# Editing a nanobody against a Bacteroidales virulence protein

The target is a virulence protein from Bacteroidales, possibly a single domain of it: MSRGIITISETDAVTMPTAPVWMMQFEIADLFGVFSCNVRKAIRAIYKNNELNEADTMRYIRQPDGISYDVYNLELVIAIAFRICSKESALFRRFIINEISTTKRETPVTLFVSCGRSNNRWYS

The starting nanobody, numbered sequentially along its chain: ELQLVESGGGLVQAGGSLTVSCAASGRTLSDYYMAWSRQAPGKERELVAGISPRGHTRYADTVKGRFTISRDNAKNTLYLQMNSLKPEDTAMYYCAAFDDSARSDSDNIDYWGQGTQVTVSG

This is the structural model for those sequences.
Amino acid sequence: MSRGIITISETDAVTMPTAPVWMMQFEIADLFGVFSCNVRKAIRAIYKNNELNEADTMRYIRQPDGISYDVYNLELVIAIAFRICSKESALFRRFIINEISTTKRETPVTLFVSCGRSNNRWYS
Amino acid sequence: ELQLVESGGGLVQAGGSLTVSCAASGRTLSDYYMAWSRQAPGKERELVAGISPRGHTRYADTVKGRFTISRDNAKNTLYLQMNSLKPEDTAMYYCAAFDDSARSDSDNIDYWGQGTQVTVSG
């Protein structure tokens, strides 16, 4: 199966895949250095609270052994990262924020929106 | 049906070592996120070690450096090697398999053994 899986190296470097991210629950647990049940709890909370749409963030894949797995896209992985307290989740959150800041060299949309917005610190 | 049977518990002196085993039947262990949990009298069950289908391991801070989780796929058996045992490690130890392939309202997605008692005397 050609799906993107995010990893963090021994030197704390986050590696983003070239393929679209679709990660199994245990792969997310390995990424963030937590037990699989911690990830399951976070996923259930995100969907129960309608923070993300299950139809847009989850898919079903069937492995050659006949076992089917749910796989989750990047948006859900990011949401999970903000619910988990670990060294790896903190590294990942910092990486994502930095990527957004450096990738958006064009006009930041957030500053446009507001008549009356007090402050825009988009870059962080 | 996946069935899990623990063994190897017993009485051990503080500072000693013990290995507990979990034999699986019905399904292959390597398809599951496997874990060891423990429950001391009057306390809540806590996860102490886990191993993913890809072999990545995770430990609770209270046992890190002292406990090692492993599996033998040929024997379909999960192990927990416990070194430098402390009286606080006294608990019923449970083998668990988490079926990440199932979501909330499908099949039973968690499998638990009956437990094996580990008692550490000072």

All structures and binding outcomes here are computational predictions, not laboratory measurements.

## Step 1: G50V

G50V, in the nanobody's CDR2, is predicted to bind worse than the starting design, our initial reference. G50 lightly brushes target F35, and the valine variant cannot be placed reliably on the target. Glycine has no side chain, so a branched replacement may crowd the space beside that ring. The edit is dropped.

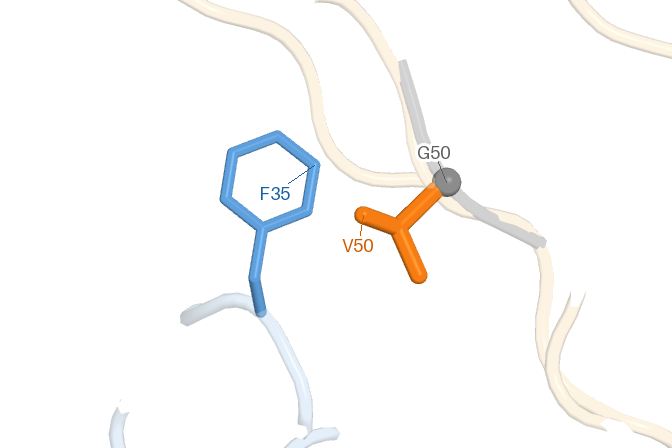
G50V beside target F35, overlaid on the reference pose, with the old residue gray, the new side chain orange and the target blue. The close-ups each come from a single predicted structure, whose polar contacts are dashed; the text counts only contacts that most of the models share.

## Step 2: Y33D/R58Y/I109M

Y33D/R58Y/I109M scores below the reference. Before the edits, Y33 in CDR1 rests against target F35 and S36. R58 in CDR2 lies along target G33, V34 and F35 and hydrogen bonds to the G33 backbone, while I109 in CDR3 makes no lasting contact.

The variant's pose is uncertain. Replacing an aromatic ring with a small, charged aspartate beside target F35 could be costly, but the edits cannot be judged separately. None is kept.

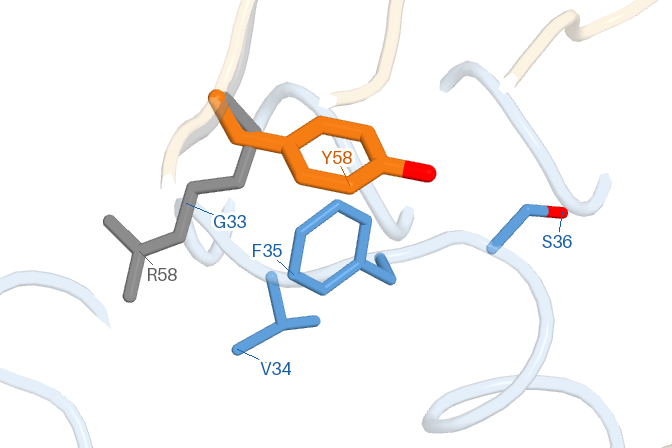
R58Y overlaid on the reference pose, with target G33, V34, F35 and S36.

## Step 3: H56I/F98R/S101T

Predicted binding is reduced with H56I/F98R/S101T. In the reference, H56 in CDR2 hydrogen bonds to target D30. In CDR3, F98 grazes target R40, and S101 skims the target strand from I67 to Y69.

No dependable pose emerges. Isoleucine cannot supply histidine's hydrogen bond, and the new arginine might repel target R40, though neither explanation is tested alone. The reference stands.

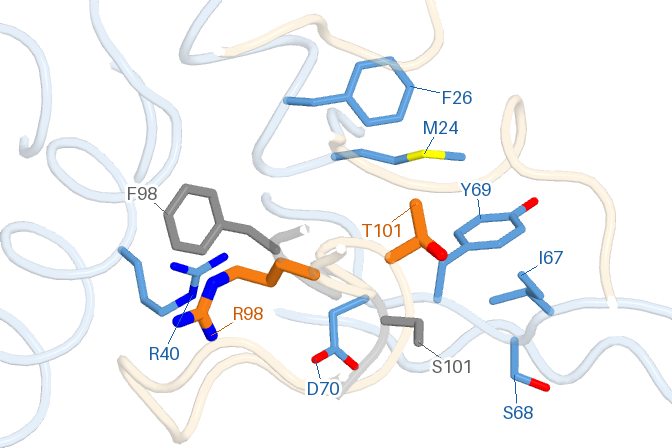
S101T and F98R, with target residues including R40, I67, S68 and Y69.

## Step 4: H56R/I109L

H56R/I109L leaves predicted binding essentially unchanged. The binder's R56 still leans on target D30, without the hydrogen bond histidine made, and its L109 just reaches target R40 and R44. Elsewhere, binder Y32 meets target I67, binder D100 meets target F26, and binder D99 gains a backbone hydrogen bond with target R40. These gains may offset the loss. The starting design remains the reference.

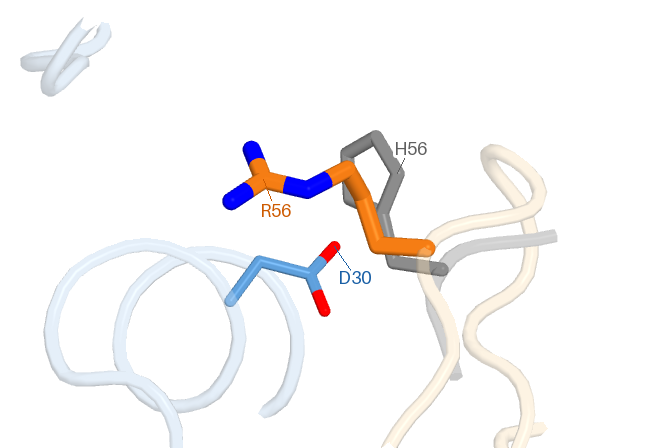
H56R next to target D30.

## Step 5: D110Q

D110Q, in CDR3, is predicted to destabilize the complex. D110 forms a salt bridge with target R40, and the glutamine variant has no trustworthy pose. Glutamine is polar but neutral, which suggests that hydrogen bonding ability alone does not replace the negative charge here. D110 stays.

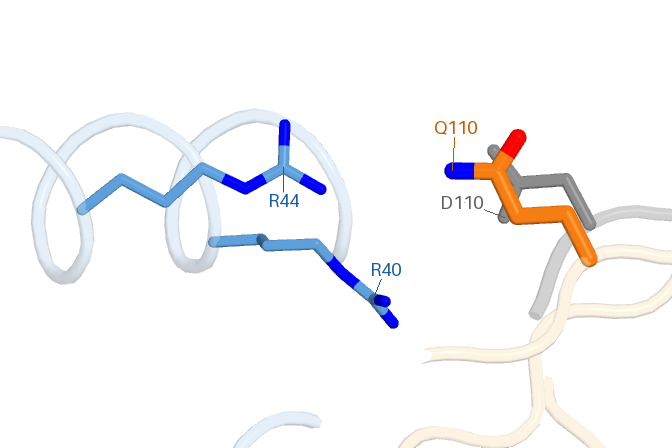
D110Q with target R40 and R44.

## Step 6: G50L/R58L/S104Q

The G50L/R58L/S104Q variant is predicted to bind worse, and its placement is unresolved. Leucine at binder position 50 adds bulk beside target F35, as valine did. At position 58, it cannot reproduce arginine's hydrogen bond to the backbone of target G33. S104 in CDR3 has only a glancing contact with target R44 to lose. Crowding would fit step 1, but any of the edits could contribute, and all are dropped.

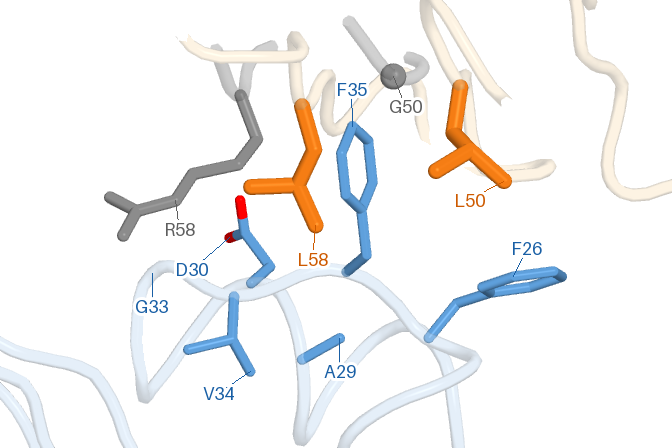
R58L and G50L, with target residues including D30, G33, V34 and F35.

## Step 7: D110Y

D110Y scores below the reference and is not kept. The model cannot settle on a pose for it. Like glutamine, tyrosine lacks the charge needed for a salt bridge with target R40. That such different neutral side chains both do worse suggests the bridge matters in the starting design.

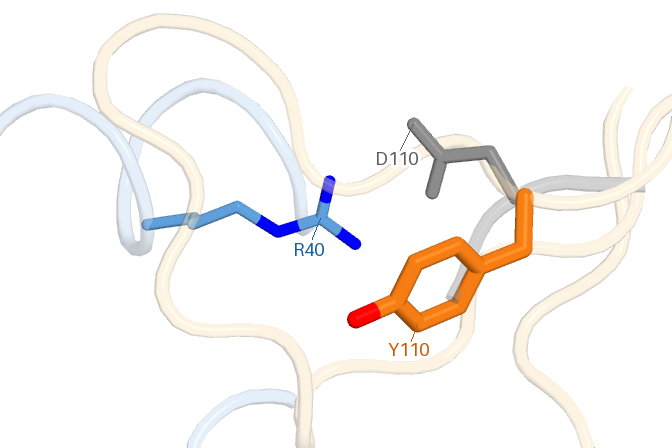
D110Y overlaid on the reference pose, near target R40.

## Step 8: L29I/D31T

L29I/D31T, both in CDR1, is predicted to bind far better. Binder position 29 has no persistent target contact before or after, and T31 gives up the contact D31 had with target I67.

The pose shifts, however. Binder H56 now rests on target F26, and binder R58 gains a salt bridge with target D30 and a hydrogen bond to the backbone of target V34. Meanwhile, binder P53 leaves target F26, and binder R54 loses its packing and salt bridge with target E27.

The edited residues' own contacts do not explain the gain, which may come indirectly from a change in loop shape. This variant becomes the reference.

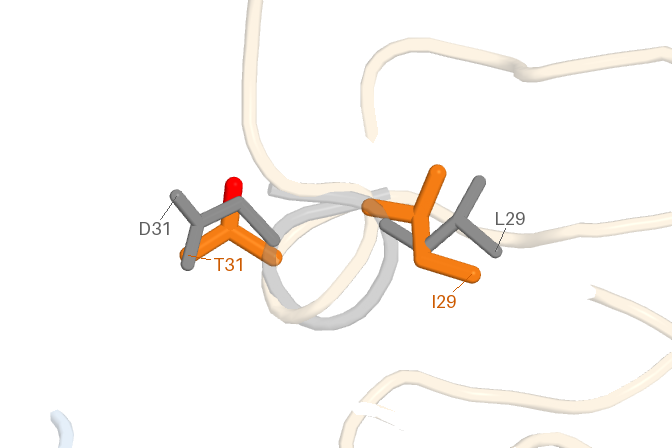
D31T and L29I, with the old binder overlaid on the new pose and no target residue close enough to draw.

## Step 9: S52E

Predicted binding improves with S52E in CDR2. In the current pose, serine only grazes target F26. The longer glutamate lies against that ring and hydrogen bonds to target S36, while binder D100 gains a backbone hydrogen bond with target Q25. The benefit plausibly comes from reach, since glutamate offers both a carbon stem for packing and a polar tip. E52 joins the reference.

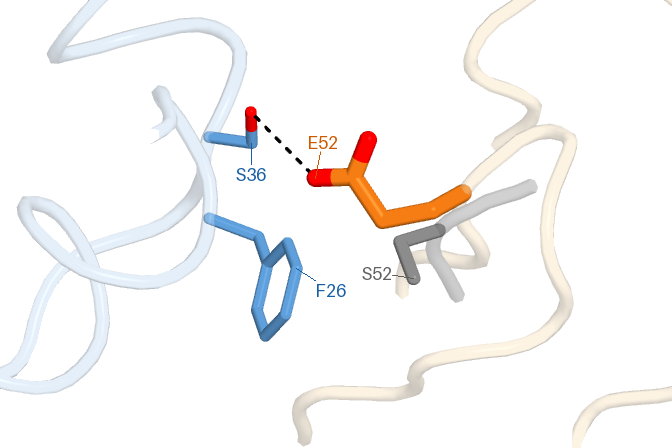
S52E with target F26 and S36.

## Step 10: E52S/R58N/N108D

E52S/R58N/N108D is predicted to stabilize the complex further. Back as serine, binder position 52 trades its contacts with target F26 and S36 for a hydrogen bond to target D30. The shorter N58 stays against target V34 and F35 but loses arginine's salt bridge and its hydrogen bond to the target backbone.

In CDR3, N108 hydrogen bonds to target R40 and R44, whereas D108 forms salt bridges with both. Adding a negative charge with little change in shape may outweigh the CDR2 losses, although no variant isolates it. All three edits carry forward.

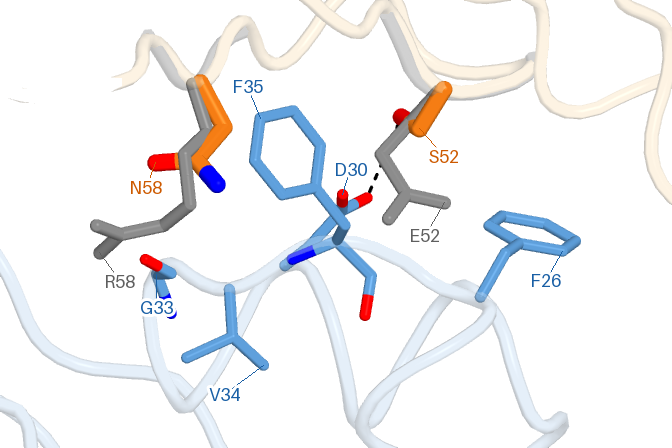
R58N and E52S with target F26, D30, G33, V34 and F35, the old binder overlaid on the new pose.

## Step 11: Y33F/S52I/D108N

Y33F/S52I/D108N scores far below the reference and yields no reliable pose. Each edit removes a polar feature from the binder. F33 keeps the ring that meets target F35 and S36 but lacks the hydroxyl, I52 cannot make serine's hydrogen bond to target D30, and N108 has no charge to pair with target R40 and R44. How the damage is shared is unknown, and the reference stands.

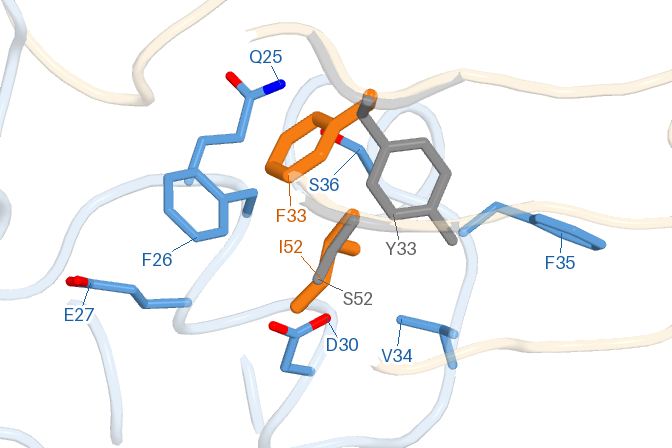
Y33F and S52I overlaid on the reference pose, with target residues including F26, D30, F35 and S36.

## Step 12: D99W/D100L

Predicted binding falls sharply with D99W/D100L in CDR3. W99 retains a backbone hydrogen bond with target R40 but loses the one with target Q25. L100 still touches target F26 and has a backbone hydrogen bond with Q25, but its side chain cannot bond to the target backbone as aspartate does.

Binder D108 also loses its salt bridges with target R40 and R44, so these hydrophobic replacements seem to disturb the loop beyond their own positions. Both aspartates stay.

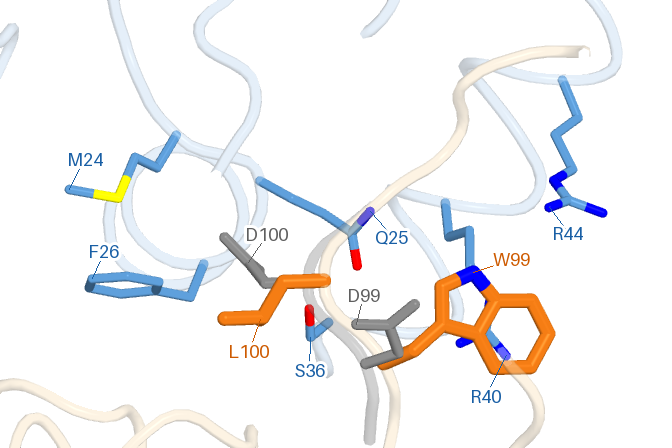
D100L and D99W, with target residues including Q25, F26, R40 and R44.

## Step 13: A102D

A102D, in CDR3, is predicted to bind far worse. A102 nestles against target R40 and I43 and makes backbone hydrogen bonds with target R44 and Y72. The aspartate variant cannot be positioned with confidence. Despite the nearby arginines, a short, charged side chain may be hard to accommodate against hydrophobic I43. The edit is discarded.

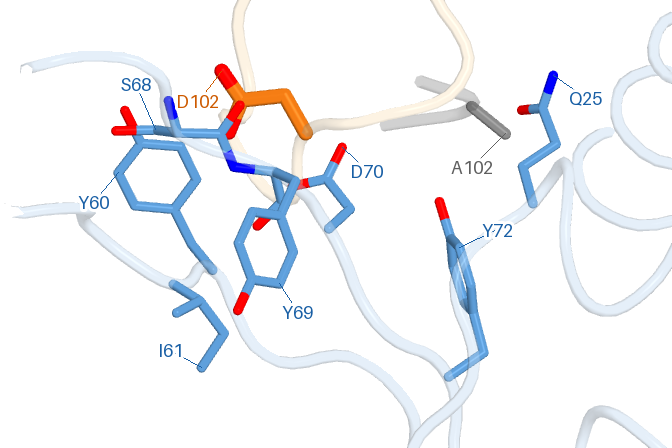
A102D overlaid on the reference pose, with target residues including Y69, D70 and Y72.

## Step 14: Y33I/A102Q/D110E

Y33I/A102Q/D110E is predicted to destabilize the complex severely, leaving its geometry unclear. On the binder, I33 removes the aromatic ring beside target F35, Q102 puts a larger polar group where alanine meets target I43, and E110 keeps its charge but lengthens the side chain that pairs with target R40. Any of these could spoil the fit, and none is retained.

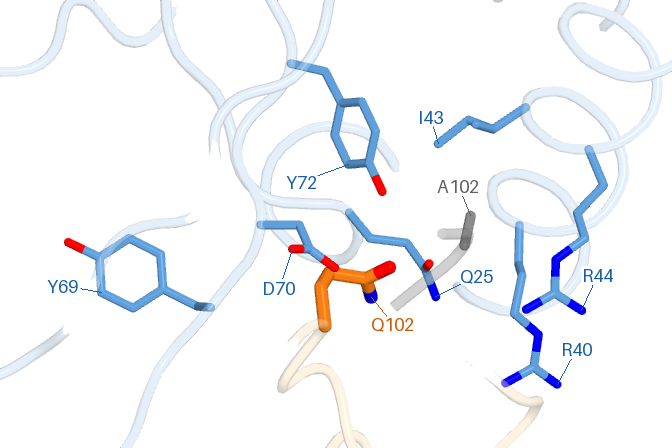
A102Q overlaid on the reference pose, with target residues including R40, I43, R44 and Y72.

## Step 15: A102R/S104Y/D107E

A102R/S104Y/D107E, all in CDR3, scores above the reference. The pose shifts, and R102 gives up alanine's close fit, merely brushing target R40 and D70. Where S104 hydrogen bonds to target E54, Y104 keeps a bond to E54, spreads across target I43, R44, Y47 and M58, and adds backbone hydrogen bonds with target R40 and R44. E107 only skims R44.

Elsewhere, binder D100 gains hydrogen bonds to target Q25 and S36, and binder S101 meets target Y69. Binder D99 loses its backbone bond with target R40, and binder R103 leaves target M58 and D70.

Tyrosine's broad contact is an appealing explanation, but it is not tested alone. The rearrangement may also be why position 102 now tolerates a large residue. These edits are kept.

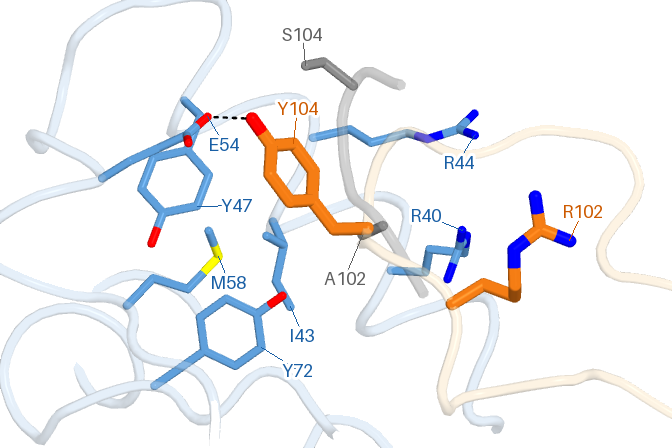
S104Y and A102R with target residues including I43, R44, Y47, E54 and M58, the old binder overlaid on the new pose.

## The resulting design: L29I/D31T/R58N/A102R/S104Y/D107E/N108D

The step 15 variant is the best overall. Its interface is modelled with confidence, and it is predicted to bind far better than the start.

Its sequence: ELQLVESGGGLVQAGGSLTVSCAASGRTISTYYMAWSRQAPGKERELVAGISPRGHTNYADTVKGRFTISRDNAKNTLYLQMNSLKPEDTAMYYCAAFDDSRRYDSEDIDYWGQGTQVTVSG

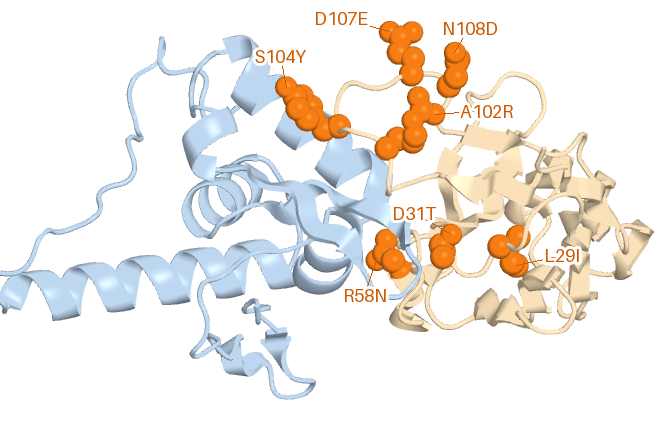
The whole final complex, with the target pale blue, the binder pale orange and side chains that differ from the start as orange spheres.

## What this target wants from a binder

Around target F26, D30 and F35, the predictions favor close packing edged with hydrogen bonds. Binder Y33, framework L47 and N58 cover target F35, while binder S52, P53 and R54 meet target F26. Binder S52 and H56 supply polar partners for target D30, and binder R54 pairs with target E27. Position 52 also accepts glutamate, and CDR1 does best with I29 and T31 together.

In CDR3, they favor aspartate at 100 for target Q25 and S36, and a loop that lays Y104 across target I43, Y47 and M58. Negative charge near target R40 and R44 also appears useful: binder D108 and D110 form salt bridges there in earlier poses, though not in the final one, where backbone hydrogen bonds from binder R103, Y104 and S106 engage that patch.

The predictions argue against bulk at binder position 50, neutral replacements at 110 and aspartate at 102. On the weaker evidence of combined edits, they also discourage replacing Y33 or making positions 99 and 100 hydrophobic.